Recognition of an OmpA family protein by a helical minibinder

A site made largely of loops poses a particular chemical problem. Its exposed amides and backbone groups are already well served by water, so a binder must replace the hydrogen bonds it displaces while fitting around the hydrophobic side chains among them. Here the site belongs to an OmpA family protein from Spirosoma, and a 79-residue minibinder meets it with two helices. All structures and outcomes described below are computed predictions, and none has been measured.

Target sequence: MLIAPKGEPTQLKSIRFAQSKPELLPESQAELDQLLAFMNGNPKAEIELAGHTDNQGNFEENVQLSRLRVEAVKEYLVRNGIAASRVTAKGYGPSRPIASNNHEETRRLNRRVEFTVTKE

Starting binder sequence: QDLENLSDKELMRFMSEQHNISQRMKKELREIYEKLKKEGIGMSEKELEQILEMLLDRVDAKLVRIYDIYFKVLDANNQ

Each trial makes one substitution in the baseline, the best design up to that point.

1. Binder Ser16, in helix 1, rests against target Phe59. Changing Ser16 to His is predicted to destabilize the complex, and serine stays. The histidine only grazes target Asn58, Phe59 and Glu60, which suggests that its ring finds no snug fit there.

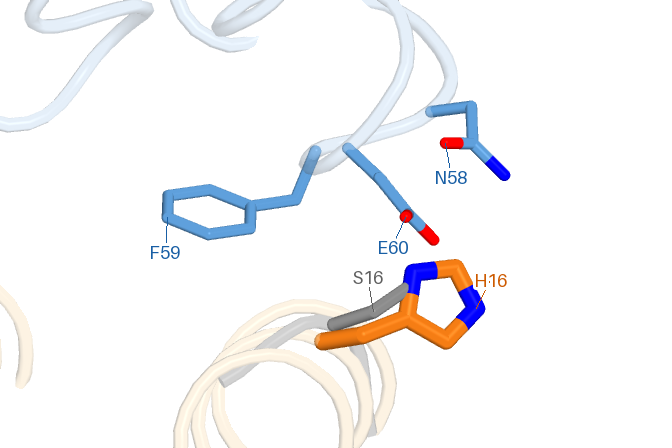
Ser16 to His near target Asn58, Phe59 and Glu60, with the old side chain in gray, the new one in orange and target residues in blue. Only one of the repeated predictions is pictured each time, with dashes for its possible hydrogen bonds; a bond that most other predictions lack is treated as absent in the text.

2. In helix 2, Val64 to Thr adds a hydroxyl where the binder lies against target Pro97. The variant ranks level with the baseline and is not adopted. Threonine brushes target Ser95 and Pro97, and binder Ser16 loses its contact with target Phe59. The similar branched shape may explain the tolerance.

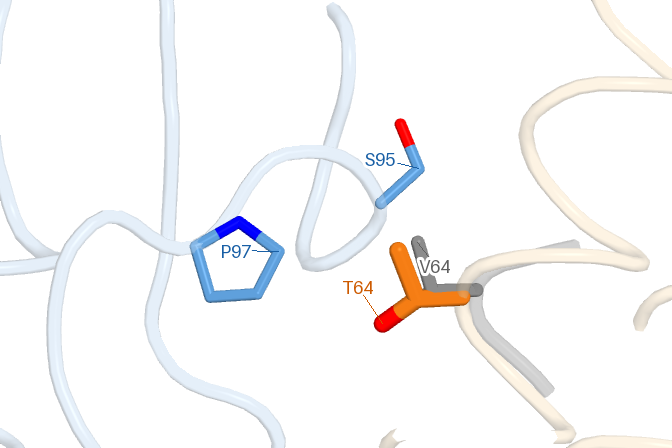
Val64 to Thr beside target Ser95 and Pro97.

3. Lys26 to Ala shortens a helix 1 side chain that hydrogen-bonds to target Asn102. The design ranks worse and is set aside. Alanine makes no lasting target contact, and the binder's Ser16 contact lapses. Binder Arg30 gains a bond to the Asn102 backbone, but this apparently cannot replace the lysine's.

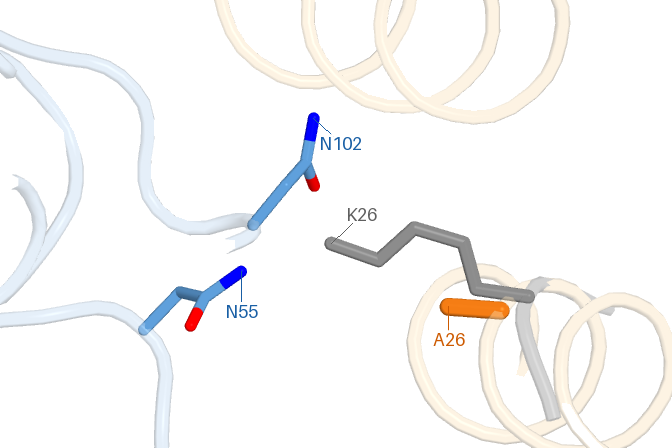
Lys26 to Ala, with target Asn55 and Asn102.

4. One helical turn along, binder Arg30 also hydrogen-bonds to target Asn102. Changing Arg30 to Met leaves predicted stability about the same, and the baseline stands. Methionine has no persistent partner on the target, and the binder's Ser16 contact again disappears, so both the arginine's bond and that contact seem dispensable.

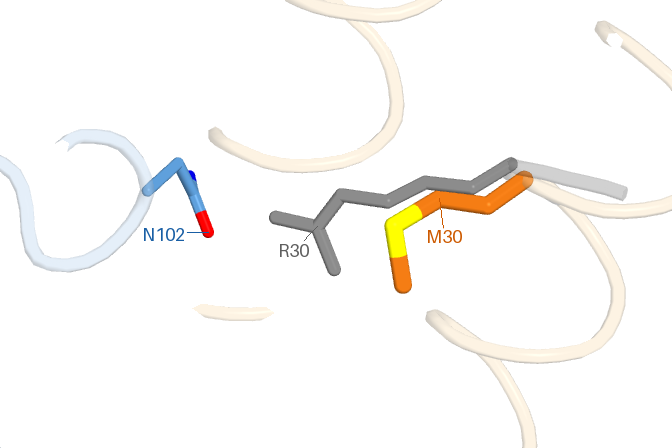
Arg30 to Met next to target Asn102.

5. From helix 2, binder Asp60 makes its own hydrogen bond to target Asn102. The substitution Asp60 to Tyr is predicted to destabilize the complex severely and is rejected. The variant cannot be placed reliably on the target, so its contacts are unknown. A bulky ring is plausibly a poor replacement for a compact, charged acceptor.

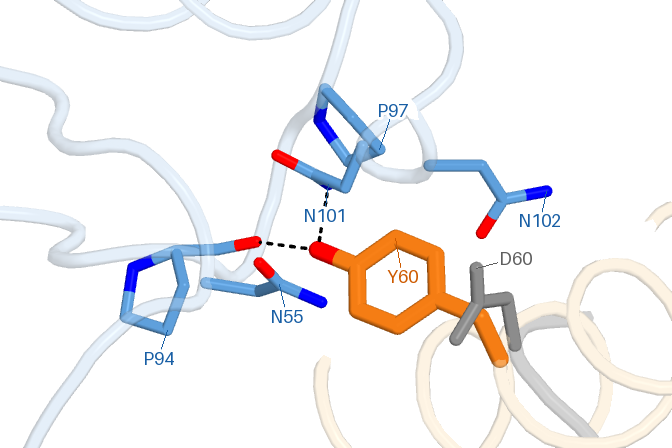
Asp60 to Tyr among target Asn55, Pro94, Pro97, Asn101 and Asn102.

6. Asp68 to His alters a helix 2 residue with no sustained target contact. The variant ranks better and becomes the baseline. Histidine does not engage the target either, although binder Ser16 now also lies against target Glu60. The contacts do not clearly explain the gain, which may be an indirect effect of removing a negative charge.

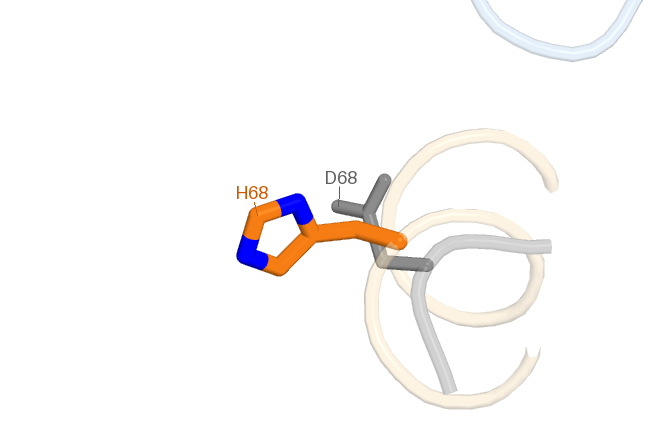
Asp68 to His, with no target residue near enough to be drawn.

7. With His68 in place, Asp60 to Leu exchanges the binder carboxylate that bonds to target Asn102 for a hydrocarbon of similar shape. The result ranks far worse, so aspartate is retained. No trustworthy arrangement of the complex emerges. Since leucine and tyrosine both fare badly, loss of the carboxylate is a likelier cause than bulk alone.

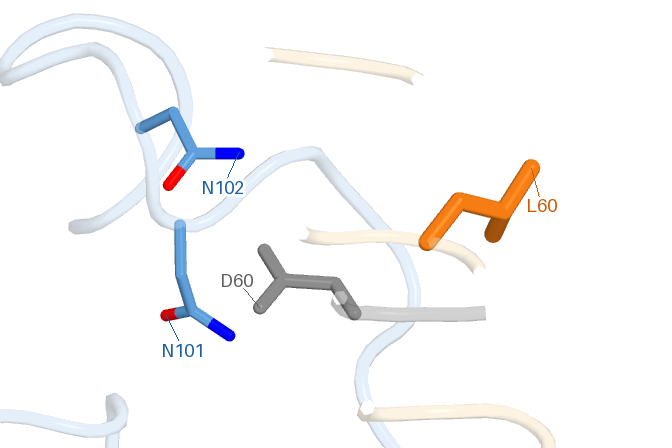
Asp60 to Leu, overlaid on the earlier design's pose, with target Asn101 and Asn102.

8. Lys26 to Met keeps a long side chain in helix 1, without the ammonium group that bonds to target Asn102. It is predicted to destabilize the complex greatly and is discarded. Methionine only skims target Asn55 and Asn102. Binder Tyr67 gains contact with target Pro94, but binder Asp60 loses its bond to Asn102 and binder Ser16 its packing. Length alone appears insufficient, and the lysine may help position its neighbours.

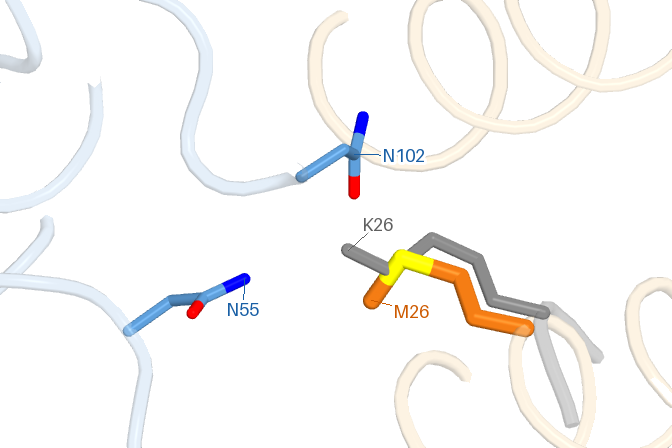
Lys26 to Met beside target Asn55 and Asn102.

9. Late in helix 2, binder Asp75 forms a salt bridge with target Lys90. Changing Asp75 to Asn makes no appreciable difference to the ranking and is not carried forward. The amide has only glancing contact with target Lys90, Tyr92 and Arg96. The salt bridge probably contributes little, as is common for ion pairs open to water.

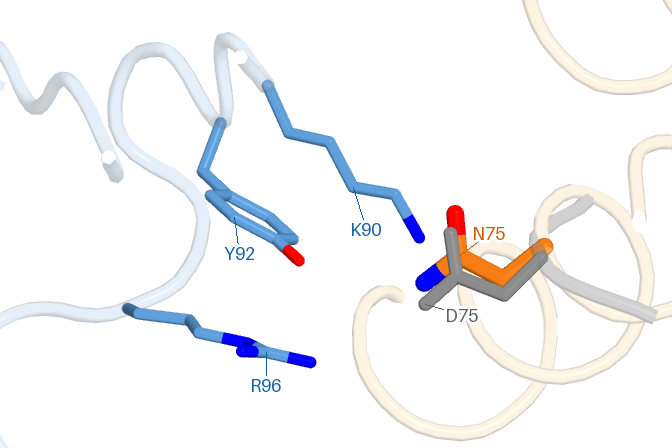
Asp75 to Asn, with target Lys90, Tyr92 and Arg96.

10. Phe71 to Glu puts a charge in place of a helix 2 ring that sits against target Tyr92 and Ser95. Predicted stability is essentially unchanged, and phenylalanine stays. Glutamate hydrogen-bonds to Ser95 and forms a salt bridge with target Arg96, while binder Asp57 gains a bond to target Ser100. These polar contacts seem to offset the lost packing.

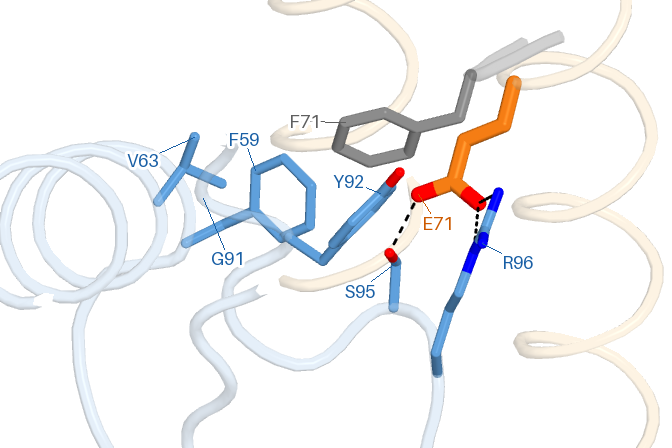
Phe71 to Glu amid target residues including Tyr92, Ser95 and Arg96.

11. Binder Arg13, in helix 1, just reaches target Glu60. With Arg13 to Trp, the design ranks about the same, leaving the baseline in place. Tryptophan finds no regular target contact, and binder Ser16 parts from Glu60. The arginine's charge therefore appears unimportant.

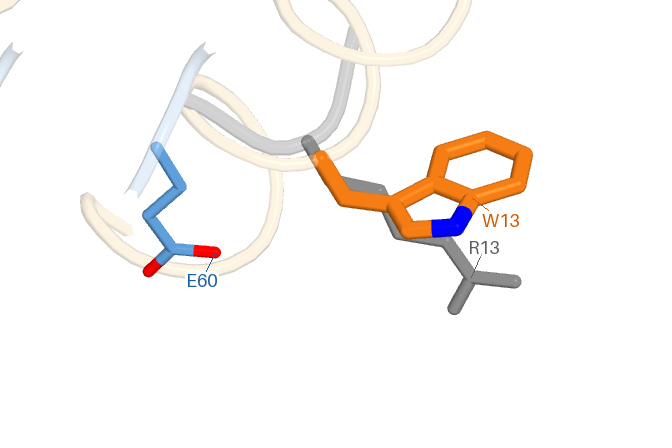
Arg13 to Trp near target Glu60.

12. Lys26 to Ser offers a hydroxyl in place of the helix 1 amine that bonds to target Asn102. This ranks far worse and is dropped. Serine has no stable hold on the target. Binder Arg30 gains a bond to the Asn102 backbone and binder Tyr67 meets target Pro94, but the binder's Ser16 packing and Asp75 salt bridge are lost. Serine is probably too short to stand in for lysine.

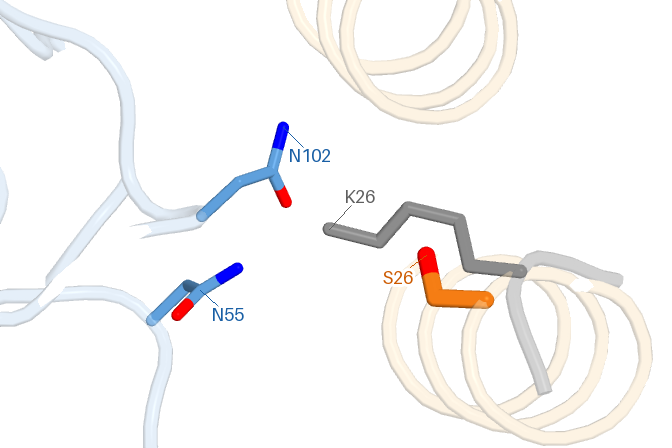
Lys26 to Ser, with target Asn55 and Asn102.

13. Binder Gln23, in helix 1, hydrogen-bonds to target Asn55. Changing Gln23 to Arg is predicted to destabilize the complex markedly, and glutamine is kept. Arginine makes only marginal contact with target Asn55 and Gly57, and binder Ser16 loses its packing as binder Tyr67 gains target Pro94. The larger, charged group may fit poorly where an amide can pair with another amide.

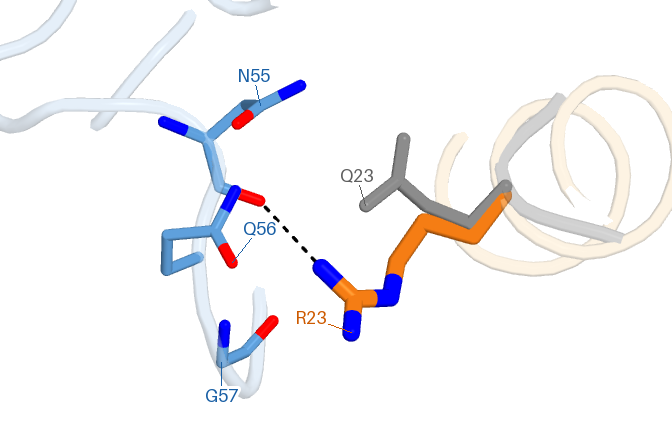
Gln23 to Arg alongside target Asn55, Gln56 and Gly57.

14. Arg13 to Pro revisits the helix 1 position that lightly touches target Glu60. The variant ranks worse and is not kept. Proline has no lasting target contact, and binder Ser16 separates from Glu60. Tryptophan has the same effects without penalty, so the likely cause is proline's disturbance of the helical backbone.

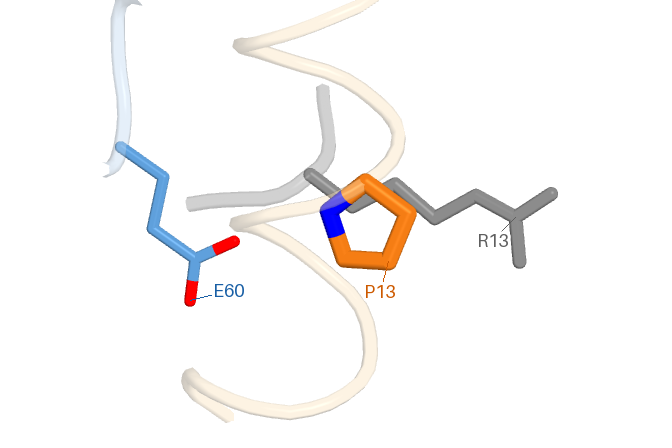
Arg13 to Pro near target Glu60.

15. Lys26 to Thr places a small, branched alcohol at the helix 1 position that bonds to target Asn102. The design ranks far worse, and lysine remains. Threonine fails to engage the target. As with serine, binder Arg30 and Tyr67 gain contacts while binder Ser16 loses its own. Together with alanine, methionine and serine, this suggests a need for both reach and a charged donor.

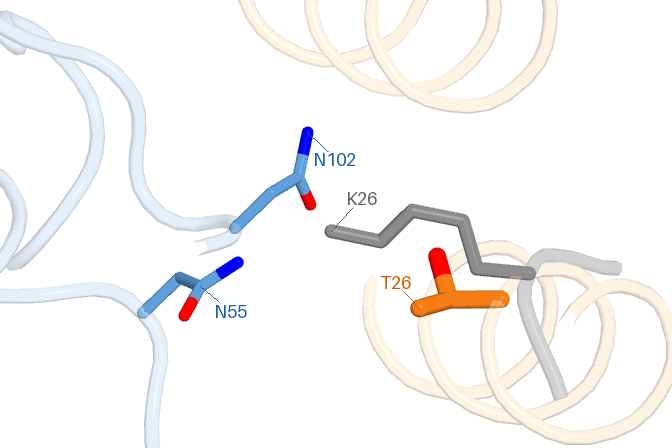
Lys26 to Thr beside target Asn55 and Asn102.

16. Ser16 to Asn introduces an amide where helix 1 lies against target Phe59 and Glu60. It is predicted to stabilize the complex and joins His68 in the baseline. Asparagine hydrogen-bonds to both the backbone and the side chain of Glu60. Binder Asp60 adds a bond to target Asn55, and binder Tyr67 and Tyr70 settle against target Pro94 and Phe59, respectively. Binder Met12 leaves target Val63, and the binder's Asp75 salt bridge opens. The amide probably offers a bonding geometry that serine and histidine lack.

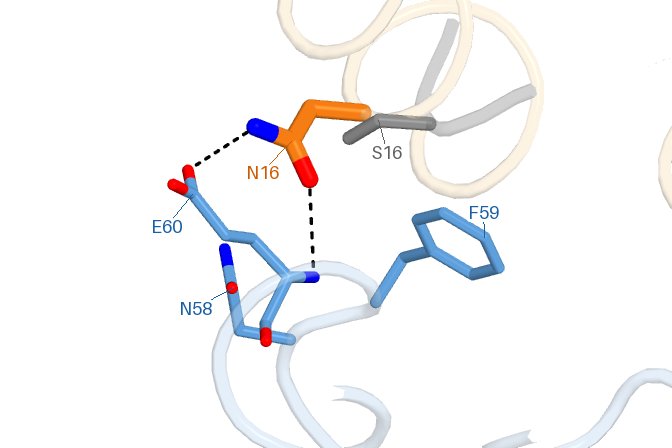
Ser16 to Asn, with target Asn58, Phe59 and Glu60.

17. Asp57 to Ala trims a helix 2 side chain in faint contact with target Ser100 and Asn102. The ranking scarcely moves, and the baseline is retained. Alanine brushes only Asn102, suggesting that this carboxylate, unlike that of binder Asp60, is peripheral.

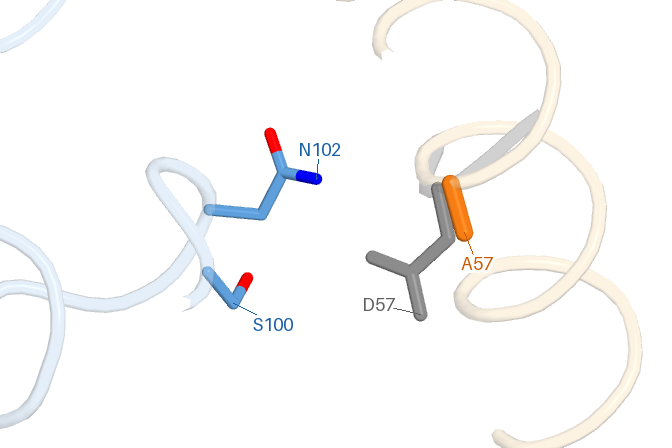
Asp57 to Ala near target Ser100 and Asn102.

The best design overall carries Asp68 to His and Ser16 to Asn. It ranks far better than the starting binder, and its interface is predicted with confidence.

Final binder sequence: QDLENLSDKELMRFMNEQHNISQRMKKELREIYEKLKKEGIGMSEKELEQILEMLLDRVDAKLVRIYHIYFKVLDANNQ

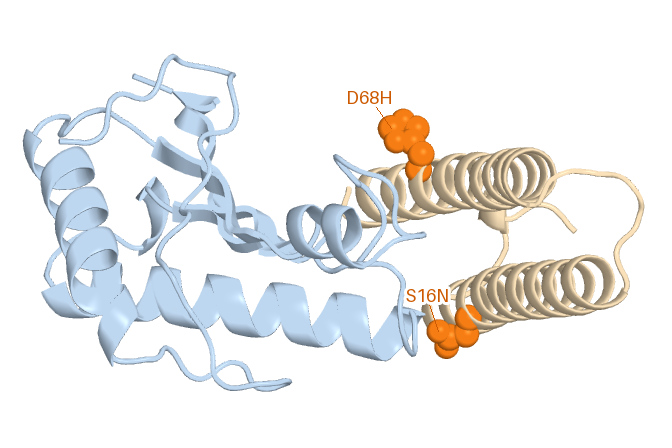
The final complex, with the target in pale blue, the binder in pale orange, and binder Asn16 and His68 as orange spheres.

The predictions favor a binder that combines closely matched polar groups with packing around an aromatic side chain. Target Asn102 is best met by a long, positive donor at binder position 26 and a short carboxylate at position 60, which also bonds to target Asn55. Asparagine at binder position 16 suits target Glu60. Glutamine is preferred to arginine at position 23, although its bond to Asn55 is not among the final contacts, and histidine is preferred to aspartate at position 68 for reasons that remain unclear.

In the modelled packing, binder Met12, Met15, His19, Tyr67 and Tyr70 surround target Phe59, while binder Leu56 and Glu53 meet target Asn102 and His103, respectively. These positions are untested. Binder positions 13, 30, 57, 64, 71 and 75 each tolerate a substitution without gaining from it. The predictions argue against short or nonpolar residues at 26, hydrophobic ones at 60, arginine at 23, histidine at 16, and proline within the helix at 13.